# Design review: a minibinder against a phage gp6-like head-tail connector protein

The binder covered a largely helical surface of the phage gp6-like head-tail connector protein from Micrococcaceae. Alanines and larger nonpolar side chains formed the middle of this patch, and a more polar stretch bearing arginine, lysine, asparagine and serine bordered it.

Target sequence: MVTAQQVIDWLELRTVTTDDAHLALIVPAVNAYVGALPSIDRVTDTEGNTQWAGTTHLGAVMLASRLYRRKNSPHGIESVGDMSTYVSRYDSDISRLLNIDTFRKPLVG

Starting binder, 81 residues: SALKDLAKAIKKYADTDDPEIIELMFEAVDLSWDVYYLQKANDDDDDDDDDDDDDDEDLEELLEQLEEIRDKIEKKYKKKQ

Structure prediction before any mutation:
Amino acid sequence: MVTAQQVIDWLELRTVTTDDAHLALIVPAVNAYVGALPSIDRVTDTEGNTQWAGTTHLGAVMLASRLYRRKNSPHGIESVGDMSTYVSRYDSDISRLLNIDTFRKPLVG
Amino acid sequence: SALKDLAKAIKKYADTDDPEIIELMFEAVDLSWDVYYLQKANDDDDDDDDDDDDDDEDLEELLEQLEEIRDKIEKKYKKKQ
Repeated sequence: MVTAQQVIDWLELRTVTTDDAHLALIVPAVNAYVGALPSIDRVTDTEGNTQWAGTTHLGAVMLASRLYRRKNSPHGIESVGDMSTYVSRYDSDISRLLNIDTFRKPLVG
Repeated sequence: SALKDLAKAIKKYADTDDPEIIELMFEAVDLSWDVYYLQKANDDDDDDDDDDDDDDEDLEELLEQLEEIRDKIEKKYKKKQ
């Protein structure tokens, strides 16, 4: 599962704390989405419980970070055009880590 | 605030695998940025000083949309119970 601190660390955010309201929305949404994917790599812990593999966890952190960075960027104003410089919604690194098809679309509207 | 209330609801129902609920959660994320930028533009932007009070109506509409999403999530979650 992803935490707000992990997103903060990944993006090297210096002025954002774990109680950020947008991370409070993004983190649970990403955790629910990734946890529901049938394709992700999982491991069984010593109690017999299924956990996310390290690659799944990294993909989830990158996804949450992309959602945070895409909307929080002042460049969004500068890139009003349709081809804004935003990251592709189907980032290939994230797709590989989560083992998902590029045609899965419930992630971003 | 509406964002905090919505975050509480999403956290409460986060153990779902219902794709419709998950889609609503991501829609809420999207709208939360619209709220943020509306509030941020009012606070940080001194470009124009004509800051009428019409922005309150836009904010109210966004907050109502967030509340509607929260209600939809709760309704769908409870139906699966």

All structures and binding effects here were a prediction model's plausible guesses, not measurements.

In the starting design, binder helix 1 lay against target A24, L25 and P28. Helix 2 supplied the rest of the interface, from binder I22 on target A32 and Y33 to binder Y37 at the polar border. Each mutant was made from, and compared with, the best design so far, called the parent.

## 1. V to M at position 29 and Y to N at position 37

In helix 2, binder V29 rested on target L25 and I26, while binder Y37 hydrogen-bonded to the backbone of target K71, N72 and S73. Once both substitutions were made, the binder was predicted to grip the target more loosely than the parent did.

M29 reached target I26 and L67 but left L25, N37 only grazed target N72, and binder F26 lost target V30. Either the shifted packing or the missing hydrogen bonds could have been responsible.

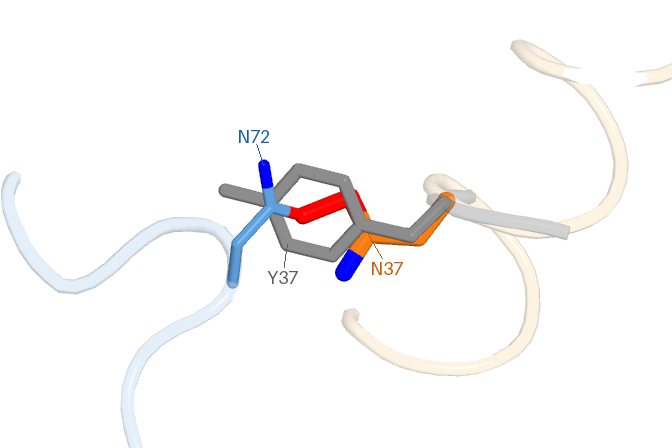
Y to N at position 37 near target N72, with the old binder laid onto the new pose, the old side chain gray, the new one orange and the target blue. These views use one predicted model apiece and draw its polar contacts as dashes; the discussion ignores those that don't recur across predictions.

## 2. E to N at position 23

Binder E23, in helix 2, had no steady contact with the target. The mutant kept its predicted affinity, and the parent was retained. N23 found no partner either, suggesting that the charge here mattered little in this pose.

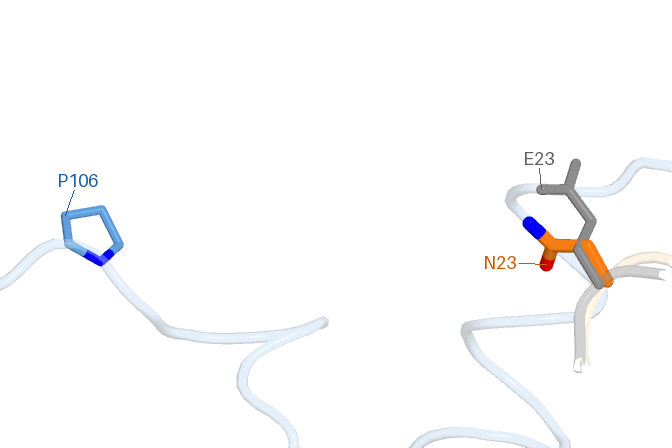
E to N at position 23, with target P106.

## 3. Y to N at position 37

This substitution alone removed the tyrosine that lay against target K71 and N72 and bonded to the backbone there. The modelled complex was about as stable as before, so the parent stayed.

N37 merely brushed target K71. The tyrosine's hydrogen bonds therefore seemed dispensable in this parent, which pointed to M29, alone or in combination, as the likelier problem in mutant 1.

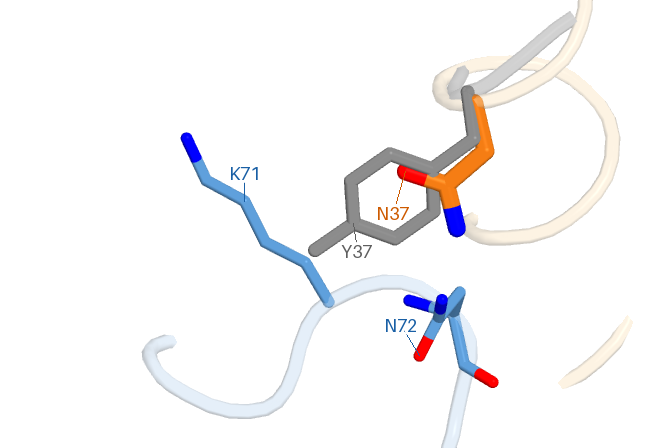
Y to N at position 37 beside target K71 and N72, with the old binder laid onto the new pose.

## 4. P to M at position 19

Binder P19 sat early in helix 2 without a regular target partner. For this substitution, the model expected binding to hold, and the parent was kept.

M19 settled against target Y33 and A36, binder E23 met target M83, and binder W33 met target R70. The added contacts brought no evident benefit, so covering more surface was not enough in itself.

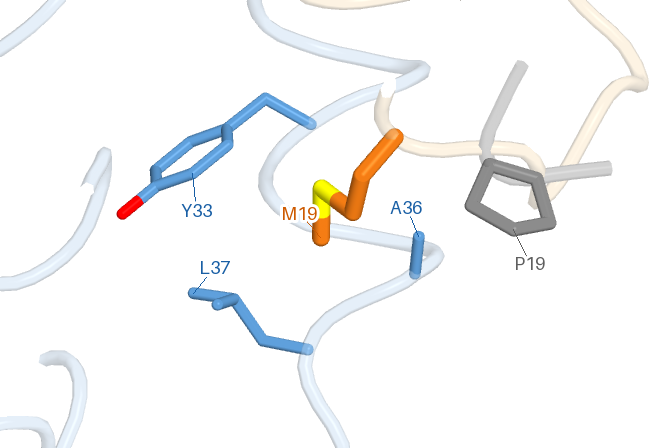
P to M at position 19, with target Y33, A36 and L37.

## 5. M to F at position 25 and F to E at position 26

In helix 2, binder M25 covered target A29, and binder F26 nestled among target A29, V30, Y33 and L67. Once both were replaced, the predicted interaction was severely undermined.

The model could not place the binder with confidence. Burying a glutamate's charge among nonpolar groups was probably costly, although the rigid ring at position 25 may also have fitted poorly.

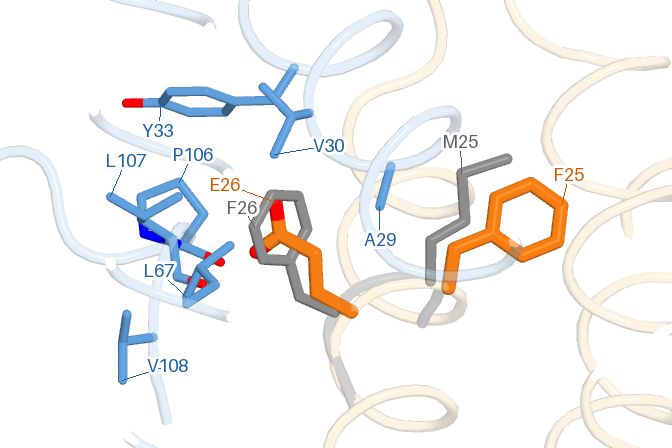
F to E at position 26 and M to F at position 25, laid onto the earlier design's pose near target A29, V30, Y33 and L67.

## 6. D to A at position 43 and D to L at position 55

Neither binder D43 in helix 2 nor D55 in helix 3 touched the target consistently. With both substitutions, the binder was expected to grip about as tightly as the parent, which was retained. The new residues also stayed off the interface, the likely reason that removing these charges made little difference.

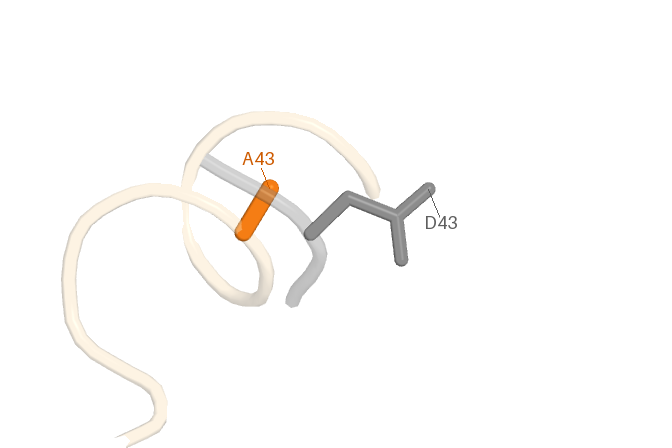
D to A at position 43, with no target residue close enough to be drawn.

## 7. L to E at position 6 and D to F at position 30

Binder L6 in helix 1 leaned on target L25, and binder D30 in helix 2 formed a salt bridge with target R70. The mutant gained predicted affinity and became the parent, carrying both substitutions forward.

E6 made no lasting contact, F30 lightly touched target L67 and R70, and binder W33 moved from target Y68 to L67. An exposed salt bridge often yields little because water competes for both charges, so a nonpolar ring may have suited this spot better. These sparse contacts did not fully explain the gain, however, and neither substitution was tested alone.

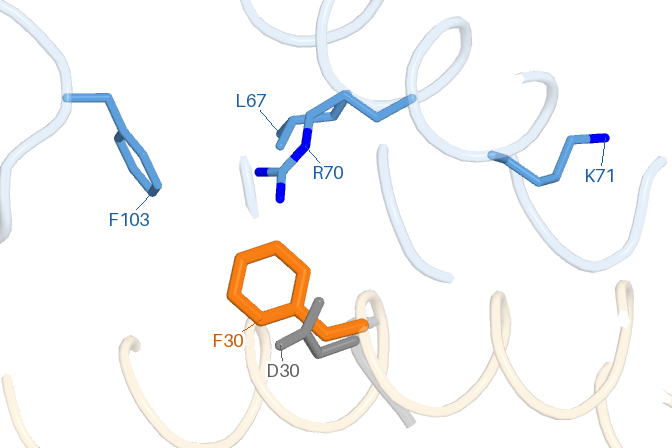
D to F at position 30, with target L67, R70, K71 and F103.

## 8. T to L at position 16

Binder T16, in the loop between helices 1 and 2, just reached target A32. Following the substitution, the complex was predicted to be far less stable.

No reliable pose emerged, and so faint a contact did not explain the loss. Threonine's hydroxyl can support a turn by bonding to nearby backbone, so leucine may have disturbed the loop that positioned the helices.

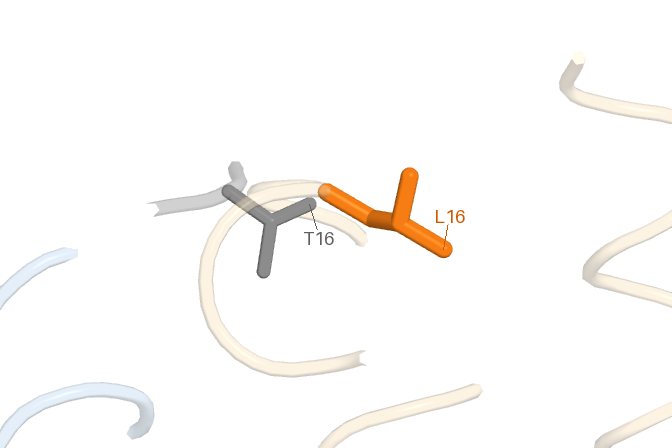
T to L at position 16, with no target residue near enough to be shown.

## 9. I to A at position 10 and M to I at position 25

Binder I10 in helix 1 skimmed target L25, while binder M25 lay over target A29. For this pair, the model expected binding to fall sharply.

The binder's placement became uncertain. Alanine may have left a gap in the packing, or isoleucine, which branches close to the backbone, may have failed to fit where flexible methionine had. The two effects could not be separated.

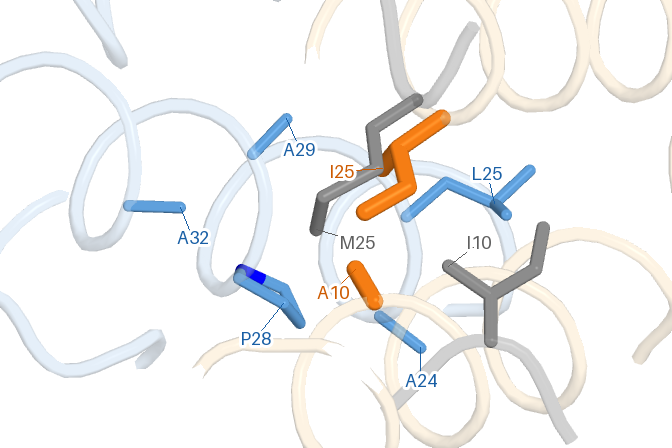
M to I at position 25 and I to A at position 10, laid onto the earlier design's pose near target L25, P28 and A29.

## 10. V to I at position 29

Binder V29 sat in the middle of the interface against target L25 and I26. Once it became isoleucine, the computed interaction was greatly weakened.

The model found no dependable bound arrangement. Isoleucine adds only one carbon, so the result suggested very little spare room here, consistent with the suspicion that methionine had harmed mutant 1.

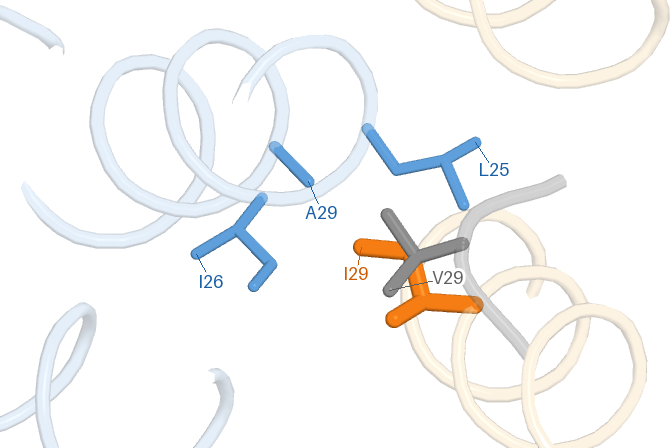
V to I at position 29, with target L25, I26 and A29.

## 11. A to Y at position 7

The methyl group of binder A7, in helix 1, fitted against target A24 and L25. With tyrosine there, the binder was predicted to grip far more loosely than the parent.

Y7 kept target A24 but lost L25. Binder A14 picked up target P28, and binder W33 slipped from target L67 back to Y68. The large ring probably prevented helix 1 from seating as before.

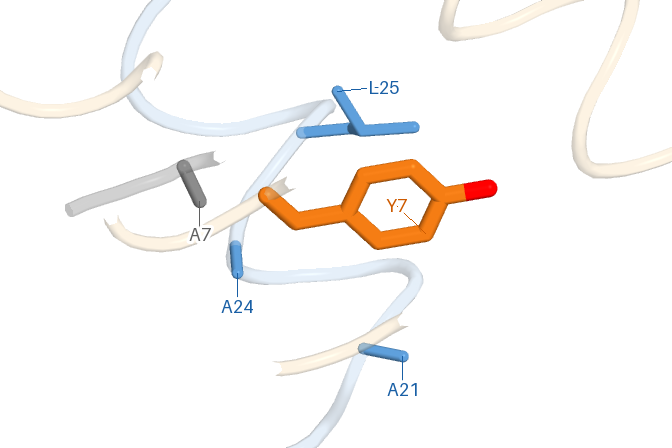
A to Y at position 7, with target A21, A24 and L25.

## 12. K to V at position 11 and M to W at position 25

Binder K11 in helix 1 made glancing contact with target P28, and binder M25 rested on target A29. The mutant lost a great deal of predicted affinity.

Both new residues pressed on target P28, and W25 also covered target A29 and hydrogen-bonded to the backbone of target L25. Binder F30, L31 and W33 gained interactions with target R70, I77 and the L67 backbone, respectively. These additions did not explain the loss. Tryptophan's bulk may have forced a poorer fit, but valine could have contributed.

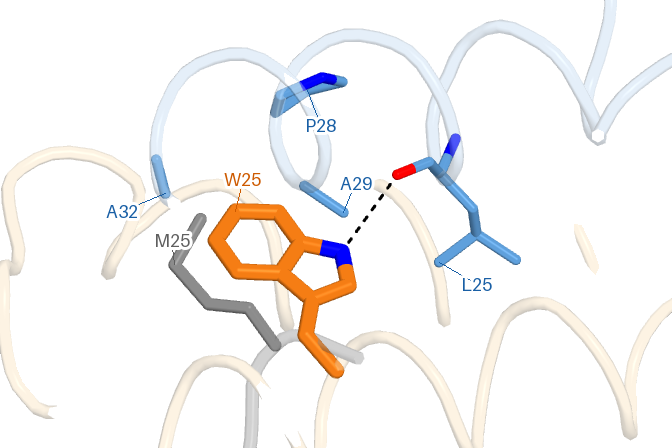
M to W at position 25, with target L25, P28, A29 and A32.

## 13. L to F at position 3

Binder L3, near the start of helix 1, lay against target A21 and H22. Following the substitution, the modelled complex was less stable.

F3 kept both partners and added target L25, while binder A14 gained target P28 and binder W33 lost target L67. The same two shifts had appeared in mutant 11, suggesting that bulk on helix 1 could disturb packing along helix 2.

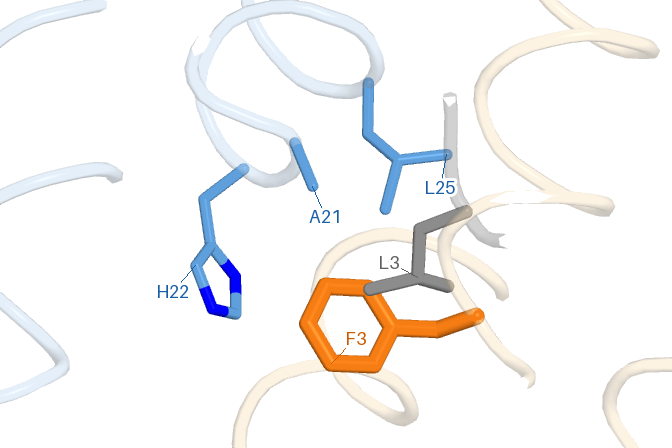
L to F at position 3, with target A21, H22 and L25.

## 14. F to N at position 26 and A to I at position 28

Binder F26 occupied the patch formed by target A29, V30, Y33 and L67, while binder A28, also in helix 2, scarcely met target L25. For these substitutions, the model expected binding to fall steeply.

No trustworthy pose remained. As in mutant 5, a polar residue at position 26 probably served the nonpolar patch badly, though a second substitution again prevented firm attribution.

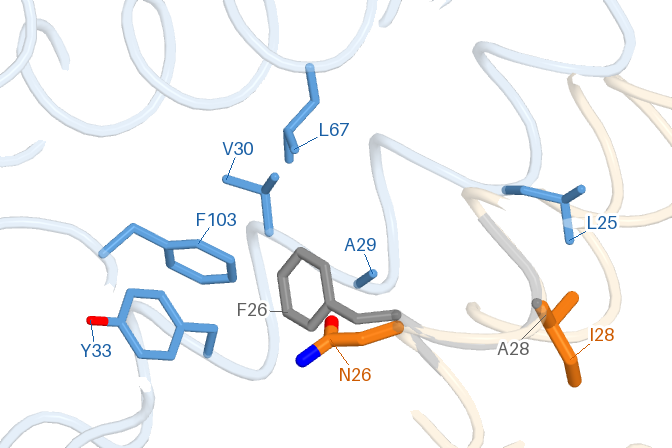
F to N at position 26 and A to I at position 28, laid onto the earlier design's pose near target L25, A29, V30, Y33 and L67.

## 15. L to H at position 3 and A to M at position 7

Binder L3 contacted target A21 and H22, and binder A7 contacted target A24 and L25. Once both substitutions were made, the predicted interaction was undermined.

H3 had no steady partner, and M7 lay on target H22 and L25. Binder A14 again met target P28, while binder W33 traded target L67 for Y68. Lost nonpolar packing at position 3 and crowding at position 7 were both plausible causes.

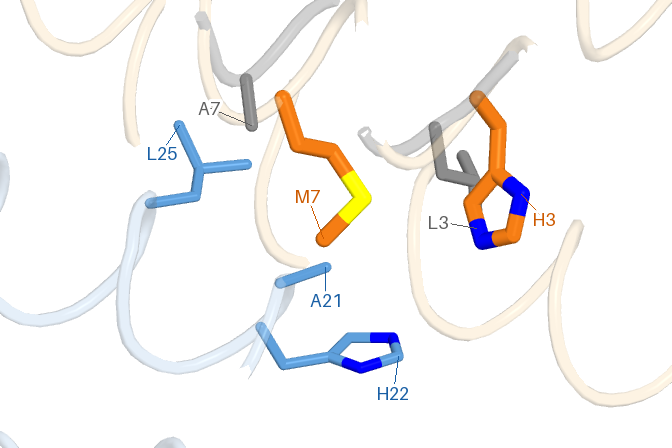
A to M at position 7 and L to H at position 3 near target A21, H22 and L25, with the old binder laid onto the new pose.

## 16. E to P at position 23

Binder E23 still lacked a consistent target contact in this parent. With proline in its place, the binder was expected to grip more loosely.

P23 grazed target V80 and G81, binder E27 gained target V80, and binder F30 gained target H75. Because asparagine had been tolerated here earlier, the likelier cause was not the lost charge but distortion of helix 2 by proline, which cannot donate a backbone hydrogen bond.

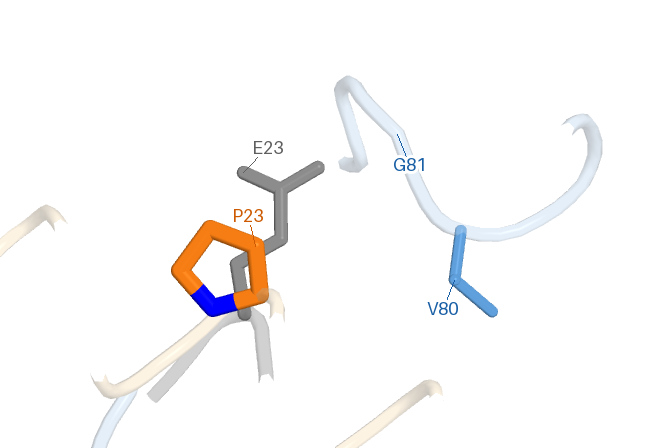
E to P at position 23 near target V80 and G81, with the old binder laid onto the new pose.

## 17. Y to N at position 37

In this parent, binder Y37 hydrogen-bonded to the backbone of target R70, K71 and S73 and lay against target K71, S73 and P74. The mutant gained predicted affinity and became the parent, adding N37 to E6 and F30.

N37 bonded to the backbone of target K71 and N72 and rested on N72. Binder F30 gained target M83, and binder D34 met target P74, though it also approached the like charge of target E78. The same substitution had been neutral in mutant 3, so its benefit apparently depended on E6, F30 or both, perhaps because they brought the shorter side chain within bonding reach.

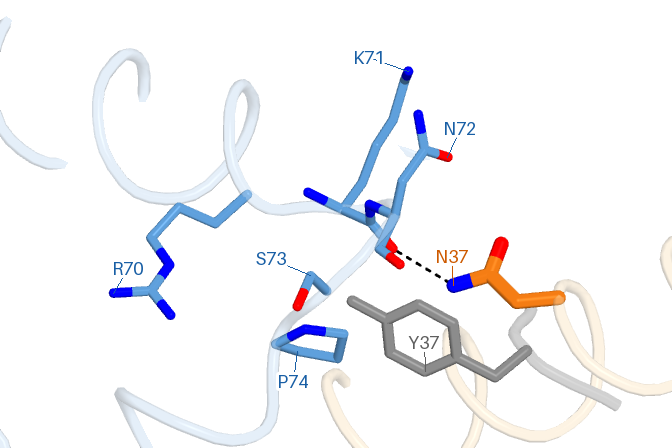
Y to N at position 37, with target R70, K71, N72, S73 and P74.

## 18. V to M at position 29 and W to F at position 33

Binder V29 sat on target L25 and I26, while binder W33, a helical turn away, spanned target H22, I26, L67, K71 and P74. Following both substitutions, the complex was predicted to be far less stable.

The model could not settle on a pose. Methionine may have crowded position 29, and phenylalanine may have been too small to bridge the surfaces that tryptophan joined. Neither effect was isolated.

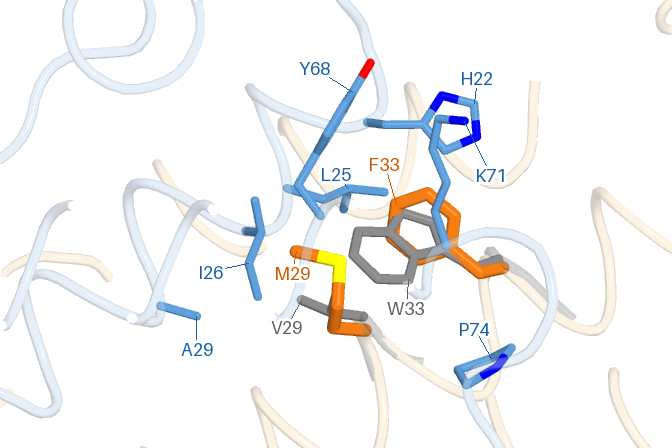
W to F at position 33 and V to M at position 29, laid onto the earlier design's pose near target H22, L25, I26, K71 and P74.

## The best design and what this target wants

Mutant 17 was the best design overall and was predicted to bind better than the start. It carried L to E at position 6, D to F at position 30 and Y to N at position 37.

Final sequence: SALKDEAKAIKKYADTDDPEIIELMFEAVFLSWDVYNLQKANDDDDDDDDDDDDDDEDLEELLEQLEEIRDKIEKKYKKKQ

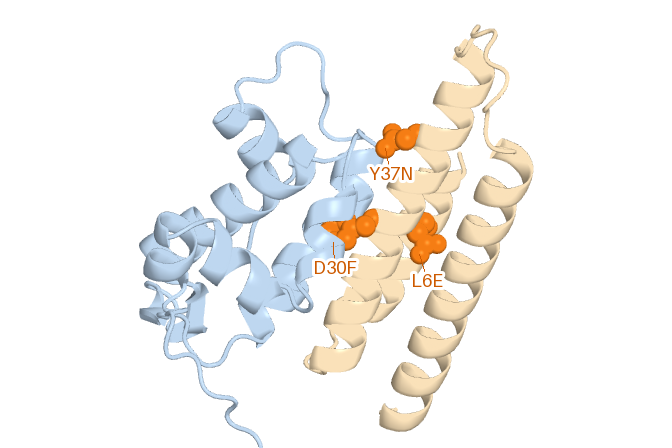
The whole final complex, with the target pale blue, the binder pale orange and the side chains that differ from the start as orange spheres.

The predictions favored a closely fitted nonpolar face on binder helix 2. In the final design, binder F26 covered target I26, A29, V30, Y33 and M83, compact V29 fitted against target L25 and I26, and broad W33 reached from target H22 to P74. Binder I22 and flexible M25 extended this face over target A29, A32 and Y33. Every mutant altering position 25, 26, 29 or 33 fared worse, although only position 29 was changed alone.

At the border, the model preferred an aromatic ring at binder position 30, which ended against target P74, I77, E78 and M83, together with a short amide at position 37 bonding to the target backbone. That preference was seen only alongside binder E6, which finally rested on target L25. On helix 1, it favored leucine at position 3 and a small alanine at position 7.

The predictions argued against extra bulk at binder positions 3, 7 and 29, proline at 23, leucine in place of the loop's T16 and, less certainly, polar residues at 26. Changes at positions 19, 43 and 55 offered no gain. Overall, they favored fit over added contacts, and a substitution that was neutral in one parent could be worth retesting in another.